# Designing a minibinder against HypA

The target is the hydrogenase maturation factor HypA from Moorella glycerini: MNCMHELALMQGILDVVTKNAHSYGLRRITKIKLVIGKLRAVVPDSLEFCFTTLKEDIPLIAQGELEVEIKEIEGSCRRCSHQFLVEGYRFRCPQCECTDVDIVSGSELYVDYIEGD

The starting binder has 66 residues: GRRTLRLLAEVLGVFPVEDDLEVARARFERFAREYRRRVGDPDAPLQFSHKDGTLIIFRVEVEELN

The two are predicted to dock like this:
Amino acid sequence: MNCMHELALMQGILDVVTKNAHSYGLRRITKIKLVIGKLRAVVPDSLEFCFTTLKEDIPLIAQGELEVEIKEIEGSCRRCSHQFLVEGYRFRCPQCECTDVDIVSGSELYVDYIEGD
Amino acid sequence: GRRTLRLLAEVLGVFPVEDDLEVARARFERFAREYRRRVGDPDAPLQFSHKDGTLIIFRVEVEELN
């Protein structure tokens, strides 16, 4: 995991969020909803720290809150089509023990919505 | 009152670009041309952020929710 990843990621997210919020005439942002898959190896506490620190210099977001939804890793077996939650990064089908698995969720990295006024 | 924007901003790539904004923009434009051709959408709505030597490219779609 790259320890600089959370800060750079949050800077970019806030940059894009503020530009688009201004374009739609929001005077302030009260909430930002992020969706992040476990495969991104992002530490939620680190993201929250970065958000709190960076928002101090952005009046549009200074009073806003960050909500983070973490998506589990879900796999689909290529041999038997069984879908399962991947635990412990163990990419092995619990039904047939095949290791040839497609990732069907867990790679998400996106802003879902924002709220403001 | 309170407003909700469906601001779907998906991270498409993160690149180290220590050079100035002009270099970052050129990198973004090359990425955007290739991406749009690859997904078959010449109007794919892309944006970028370049802060502290990092270029992040997003696909951004916005819809105000009722």

The site on the target joins a helix, from Ala8 to Tyr24, with an exposed strand edge, from Leu109 to Asp117. The binder's first two strands pair with that edge through backbone hydrogen bonds, while its third and fourth lie across the helix. All structures and outcomes here are a model's predictions, plausible but unverified by experiment.

Each mutant is made from and compared with the current lead, initially the starting design. Swaps are always in the binder.

## The strand edge and its flanks

The first mutant changes Arg2 to Met and Arg3 to His. Arg2 forms a salt bridge with target Glu115, while Arg3 touches target Leu26 and hydrogen-bonds to the backbones of Tyr24 and Gly116. The mutant ranks about the same and is not kept. Met2 rests on target Glu115 and Gly116, and His3 retains only the Gly116 backbone bond, suggesting that neither arginine side chain is essential.

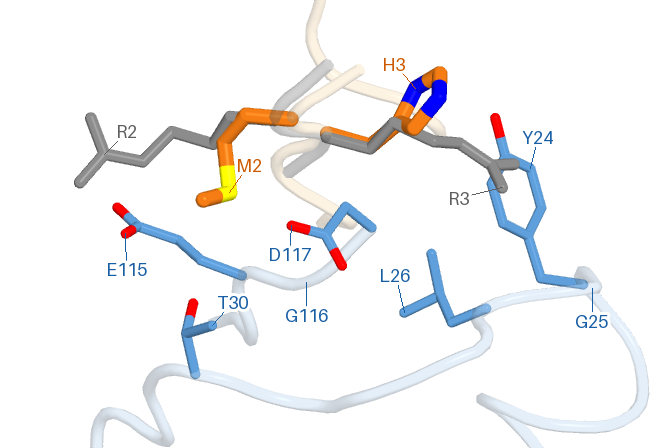
Arg2 to Met and Arg3 to His are shown near target Tyr24, Leu26, Glu115 and Gly116, with old side chains gray, new ones orange and target residues blue. In every panel, a dashed line is a polar contact in that particular model; a bond that most other predictions lack is treated as absent in the text.

Arg3 to His next comes with Val62 to Met, at a loop position that touches target Tyr24. The pair is predicted to be harmless, and the lead stands. Met62 still meets Tyr24, and His3 holds target Leu26 and Gly116. Backbone pairing probably matters most at position 3.

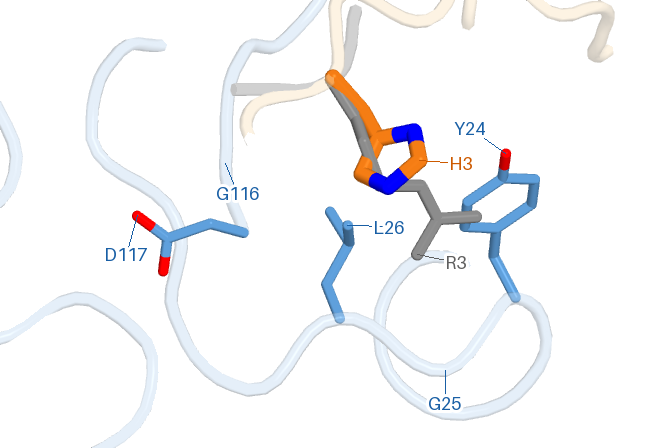
Arg3 to His is shown beside target Tyr24, Leu26 and Gly116.

In the second strand, Ala9 to Lys accompanies Glu10 to Gln. Ala9 sits against target Val111 and pairs with its backbone, while Glu10 only grazes target Leu109 and Tyr110. By the model, this mutant is far less likely to bind, and it is dropped. It cannot be placed reliably on the target. A long, charged lysine may not fit the hydrophobic space around Ala9, though the swaps are not tested separately.

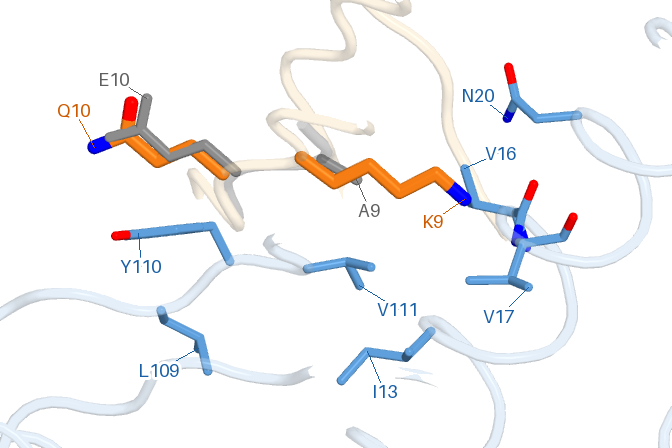
Ala9 to Lys and Glu10 to Gln are shown with target Ile13, Val16, Tyr110 and Val111.

At the start of the target helix, binder Asp52 hydrogen-bonds to Gln11 and binder Thr54 touches Ala8. Changing Asp52 to Thr and Thr54 to Ile leaves the ranking about level, so neither is adopted. Ile54 keeps the Ala8 contact and Thr52 finds no steady partner, which suggests the Gln11 bond is dispensable.

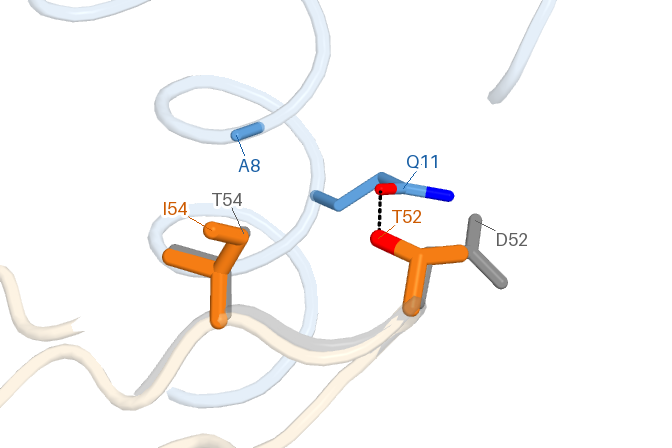
Asp52 to Thr and Thr54 to Ile are shown near target Ala8 and Gln11.

## The groove beside target Tyr24 and Ile114

Leu5 to Phe is paired with Leu7 to Asn. Leu5 nestles among target Tyr24, Leu26 and Ile114, and Leu7 touches target Asn20 and Val111. Predicted binding hardly moves, and the lead is unchanged. Phe5 keeps the same partners, as a larger hydrophobic residue plausibly can. Asn7 gives up its packing but gains a backbone bond to target Asp112, which may compensate.

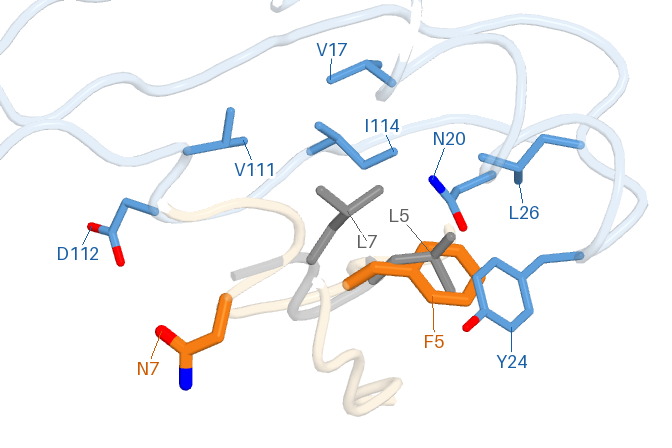
Leu5 to Phe and Leu7 to Asn are shown among target Asn20, Tyr24, Leu26, Asp112 and Ile114.

Another mutant takes Leu5 to Gln in that same pocket and Arg2 to Leu at the salt bridge with target Glu115. It is expected to be a weaker binder and is set aside. Leu2 touches target Gly116. Gln5 still meets target Tyr24 and Ile114, but both it and binder Arg3 lose target Leu26. Since the salt bridge was expendable earlier, a polar amide in a hydrophobic pocket is the likelier cause.

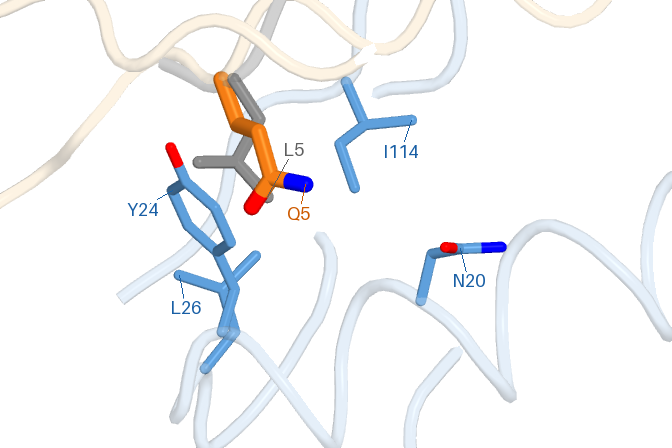
Leu5 to Gln is shown with target Tyr24, Leu26 and Ile114.

Leu7 to Val shortens the residue lying on target Asn20 and Val111, and Glu10 to Val replaces the one skimming target Leu109 and Tyr110. The result ranks alongside the current lead without replacing it. Val7 shifts to target Ile114 and Val10 settles on Tyr110, so packing seems to be traded with little net effect.

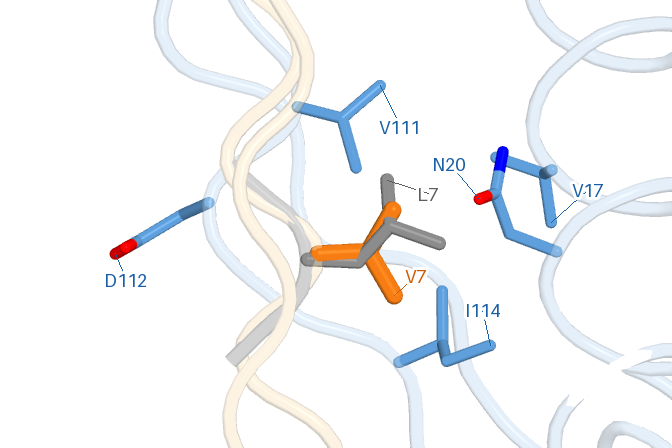
Leu7 to Val is shown near target Asn20, Val111 and Ile114.

## The strand face at target Tyr110 and Asp112

Leu8 to Arg is combined with Ile56 to Thr. Binder Leu8 lies on target Tyr110, and Ile56 on target Leu9. This mutant ranks higher and becomes the current lead. Arg8 stays on Tyr110, while Thr56 only brushes target Ala8 and Gly12. Binder Glu10, Val11 and Gln47 gain packing against target Tyr110, Leu9 and Val16, respectively. The binder may be seating more closely, but neither swap can take sole credit.

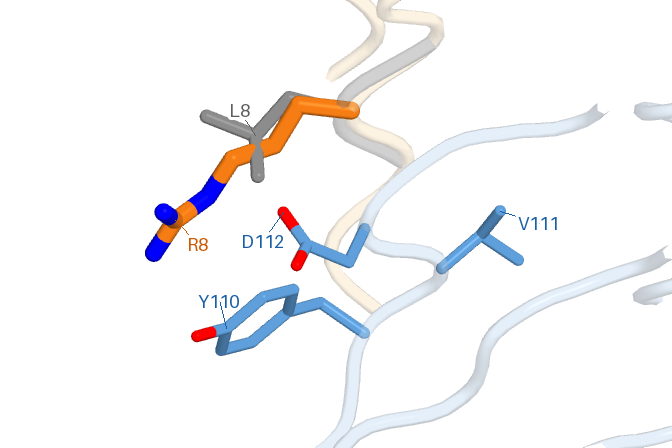
Leu8 to Arg is shown beside target Tyr110, Val111 and Asp112.

Arg8 to Gln and Glu10 to Leu then alter two residues that now both touch target Tyr110. Together they are predicted to boost binding, and this mutant takes over as lead, with Thr56 retained. Leu10 lies on the tyrosine ring, a natural partner for a hydrophobic side chain. Gln8 pairs with the backbones of target Val111 and Asp112 and makes a further hydrogen bond to Asp112. Binder Leu7 also pairs with Asp112, although Arg6 loses its salt bridge there. Fuller strand pairing and better-matched packing may both contribute.

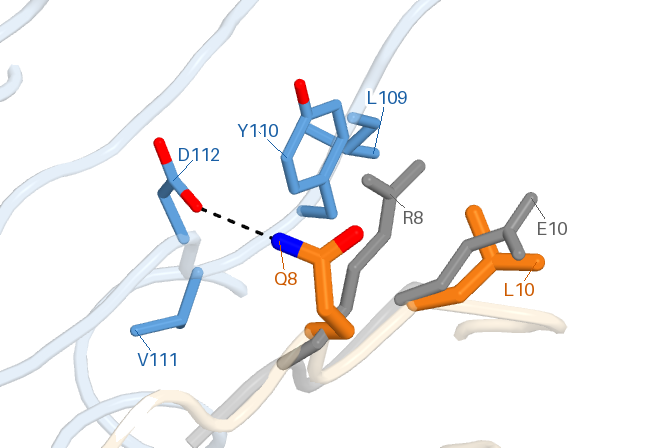
Arg8 to Gln and Glu10 to Leu are shown along target Leu109 to Asp112.

## The helix face and the adjoining strand

Gln47 to Trp and Asp52 to His both face the helix. Gln47 touches target Val16 and hydrogen-bonds to Asn20, while Asp52 bonds to target Gln11. The mutant ranks far lower and is discarded. His52 keeps its bond, but Trp47 spreads over target Asp15, Val16 and Lys19 without bonding to Asn20. Binder Gln8 also loses its bonds to the target strand, so the bulky ring may be displacing the binder.

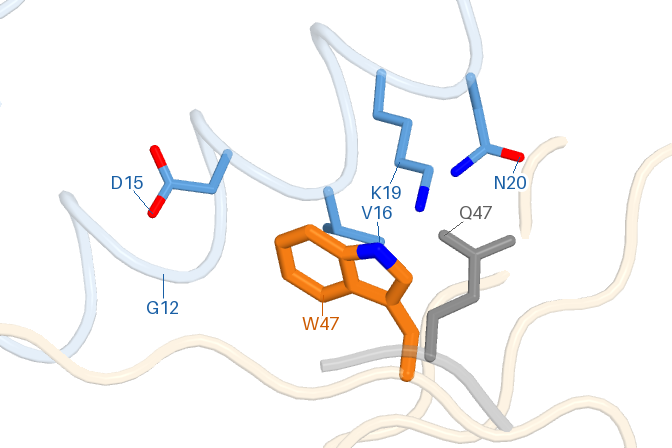
Gln47 to Trp is shown against target Asp15, Val16, Lys19 and Asn20.

Gln8 to Asn shortens the residue bonded to target Val111 and Asp112, and Phe48 to His changes one whose backbone bonds to target Lys19. The model finds binding about equally likely, and the lead stays. These backbone bonds all survive. The extra bond from position 8 to Asp112 disappears, perhaps offset by the return of the binder's Arg6 salt bridge.

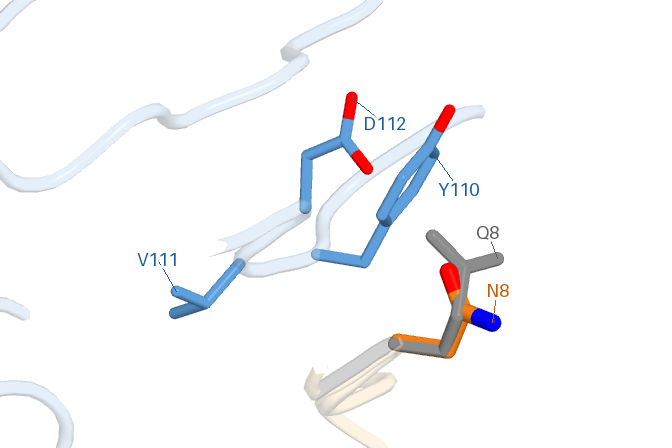
Gln8 to Asn is shown with target Tyr110, Val111 and Asp112.

Leu5 to Ile comes with Phe58 to Tyr. Leu5 fills the pocket of target Tyr24, Leu26 and Ile114, and Phe58 covers target Gly12, Ile13 and Val16. The pair is predicted to be very harmful and is not kept. Ile5 holds only Ile114. Tyr58 hydrogen-bonds to the helix backbone but loses packing on Ile13, and binder residues 7 and 8 lose their strand pairing. Isoleucine's branching near the backbone, a hydroxyl in a tight space, or both could spoil the fit.

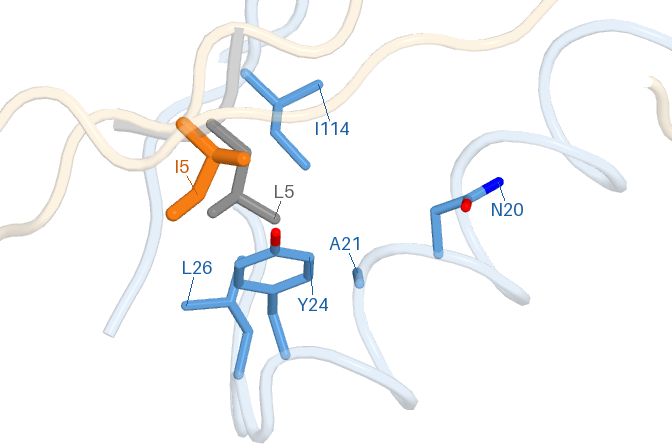
Leu5 to Ile is shown among target Tyr24, Leu26 and Ile114.

The next swaps are Gln8 to Met, at the bonds to target Val111 and Asp112, and Val14 to Gln, which starts in faint contact with target Ala8. A much weaker binder is expected, so the lead holds. Gln14 bonds to the Ala8 backbone. Met8 lies on target Tyr110, as leucine and arginine did, and pairing at binder residues 7 and 8 is lost. A small amide at position 8 may support that pairing better, although Gln14 could share the blame.

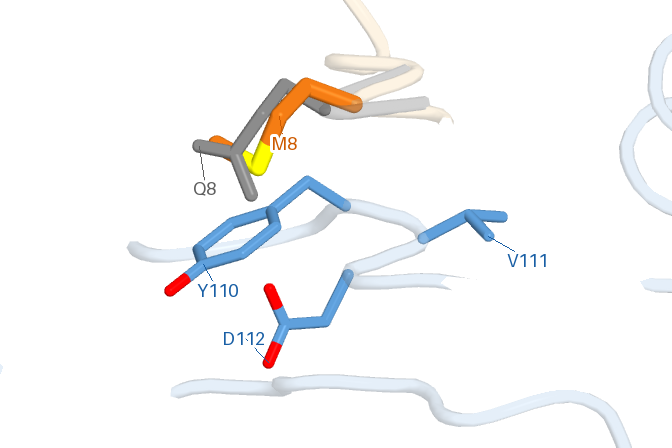
Gln8 to Met is shown beside target Tyr110, Val111 and Asp112.

Ser49 to Tyr is tried with His50 to Phe. Ser49 sits close to target Gly12 and hydrogen-bonds to Asp15, which His50 scarcely reaches. These swaps are predicted to diminish binding sharply and are dropped. Tyr49 contacts target Gln11, Gly12 and Asp15 without the hydrogen bond, and Phe50 has no stable partner. Binder Gln8 loses its backbone pairing and Gln47 leaves target Val16, consistent with extra bulk prying the surfaces apart.

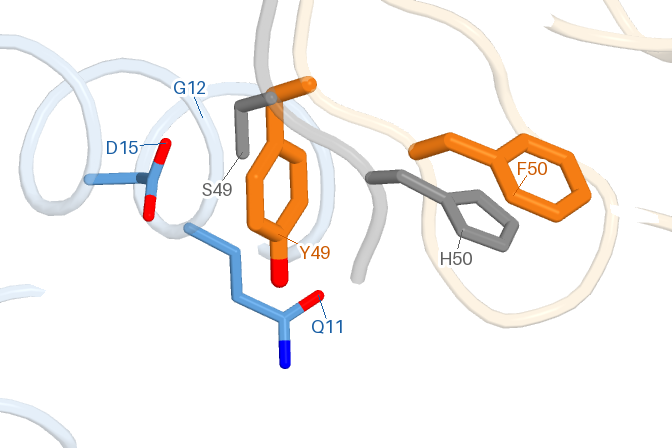
Ser49 to Tyr and His50 to Phe are shown near target Gln11, Gly12 and Asp15.

## The seam around target Val111

Leu7 to Lys and Ala9 to Gly change two residues resting on target Val111, with Leu7 also reaching target Val17. By the model, binding becomes far less likely, and the mutant is rejected. Both positions keep their backbone bonds but lose their packing, and binder Gln8 trades target Asp112 for Asn20. Strand pairing alone appears insufficient without hydrophobic cover here, and glycine may also loosen the strand.

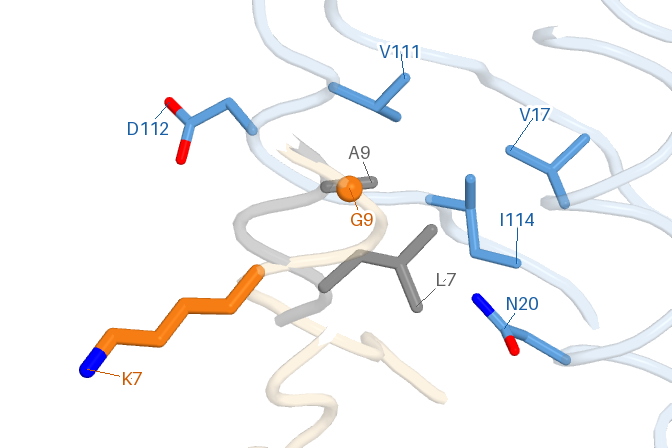
Leu7 to Lys and Ala9 to Gly are shown with target Val17, Asn20, Val111 and Asp112.

Ala9 to Leu enlarges the residue on target Val111, and Thr56 to Met lengthens one lightly touching target Ala8 and Gly12. This mutant ranks far below the current lead. The new leucine also reaches target Ile13 and Val16, and Met56 presses on Gly12, yet binder residues 7 and 8 lose their backbone pairing. The added bulk probably wedges the strands apart.

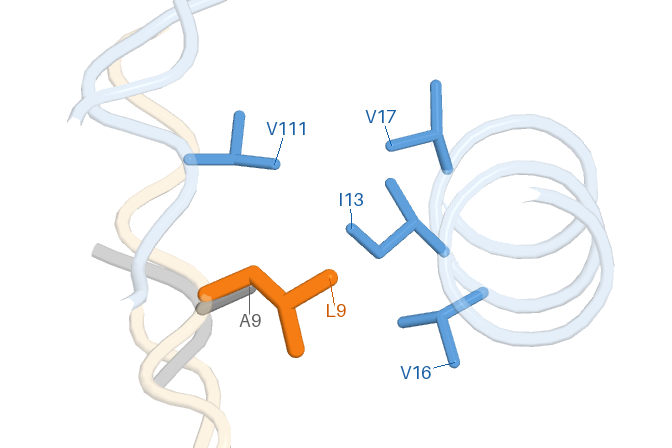
Ala9 to Leu is shown among target Ile13, Val16, Val17 and Val111.

## The whole interface

The best design carries Leu8 to Gln, Glu10 to Leu and Ile56 to Thr. It ranks far higher than the start, and its interface is confidently predicted.

Its sequence is: GRRTLRLQALVLGVFPVEDDLEVARARFERFAREYRRRVGDPDAPLQFSHKDGTLTIFRVEVEELN

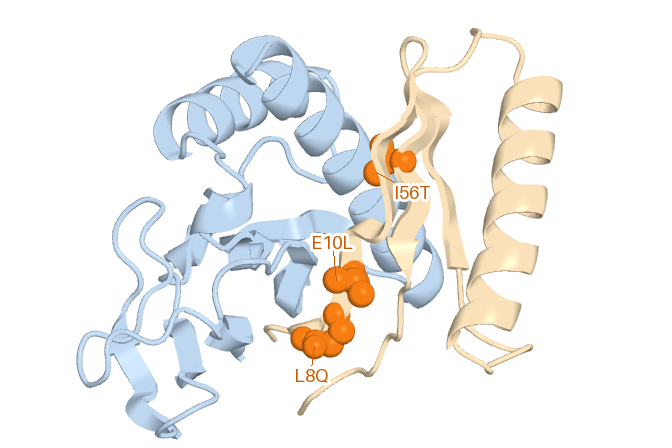
The final complex is shown with the target pale blue, the binder pale orange and side chains that differ from the start as orange spheres.

The predictions favor a binder that pairs along target Leu109 to Gly116 through its own positions 3, 5, 7, 8, 9 and 11. Along that stretch they favor Leu or Phe at 5, Gln or Asn at 8, Ala at 9, and Leu at 10 against target Tyr110. Leucine suits position 7, though Val and Asn are tolerated in the starting design. Facing the helix, the preferred set is Gln47 bonding to target Asn20, a small Ser49 bonding to target Asp15, a compact Thr56, and Phe58 over target Gly12, Ile13 and Val16. Binder positions 2, 3, 48, 52, 54 and 62 appear more forgiving.

Because the swaps come in pairs, the cautions are inferences. The predictions argue against bulk at 9, 47 and 49, Gln or Ile at 5, Met at 8, a hydroxyl at 58, and stripping hydrophobic packing from 7 and 9 together. New side-chain contacts repeatedly fail to help when the backbone pairing around binder position 8 is lost.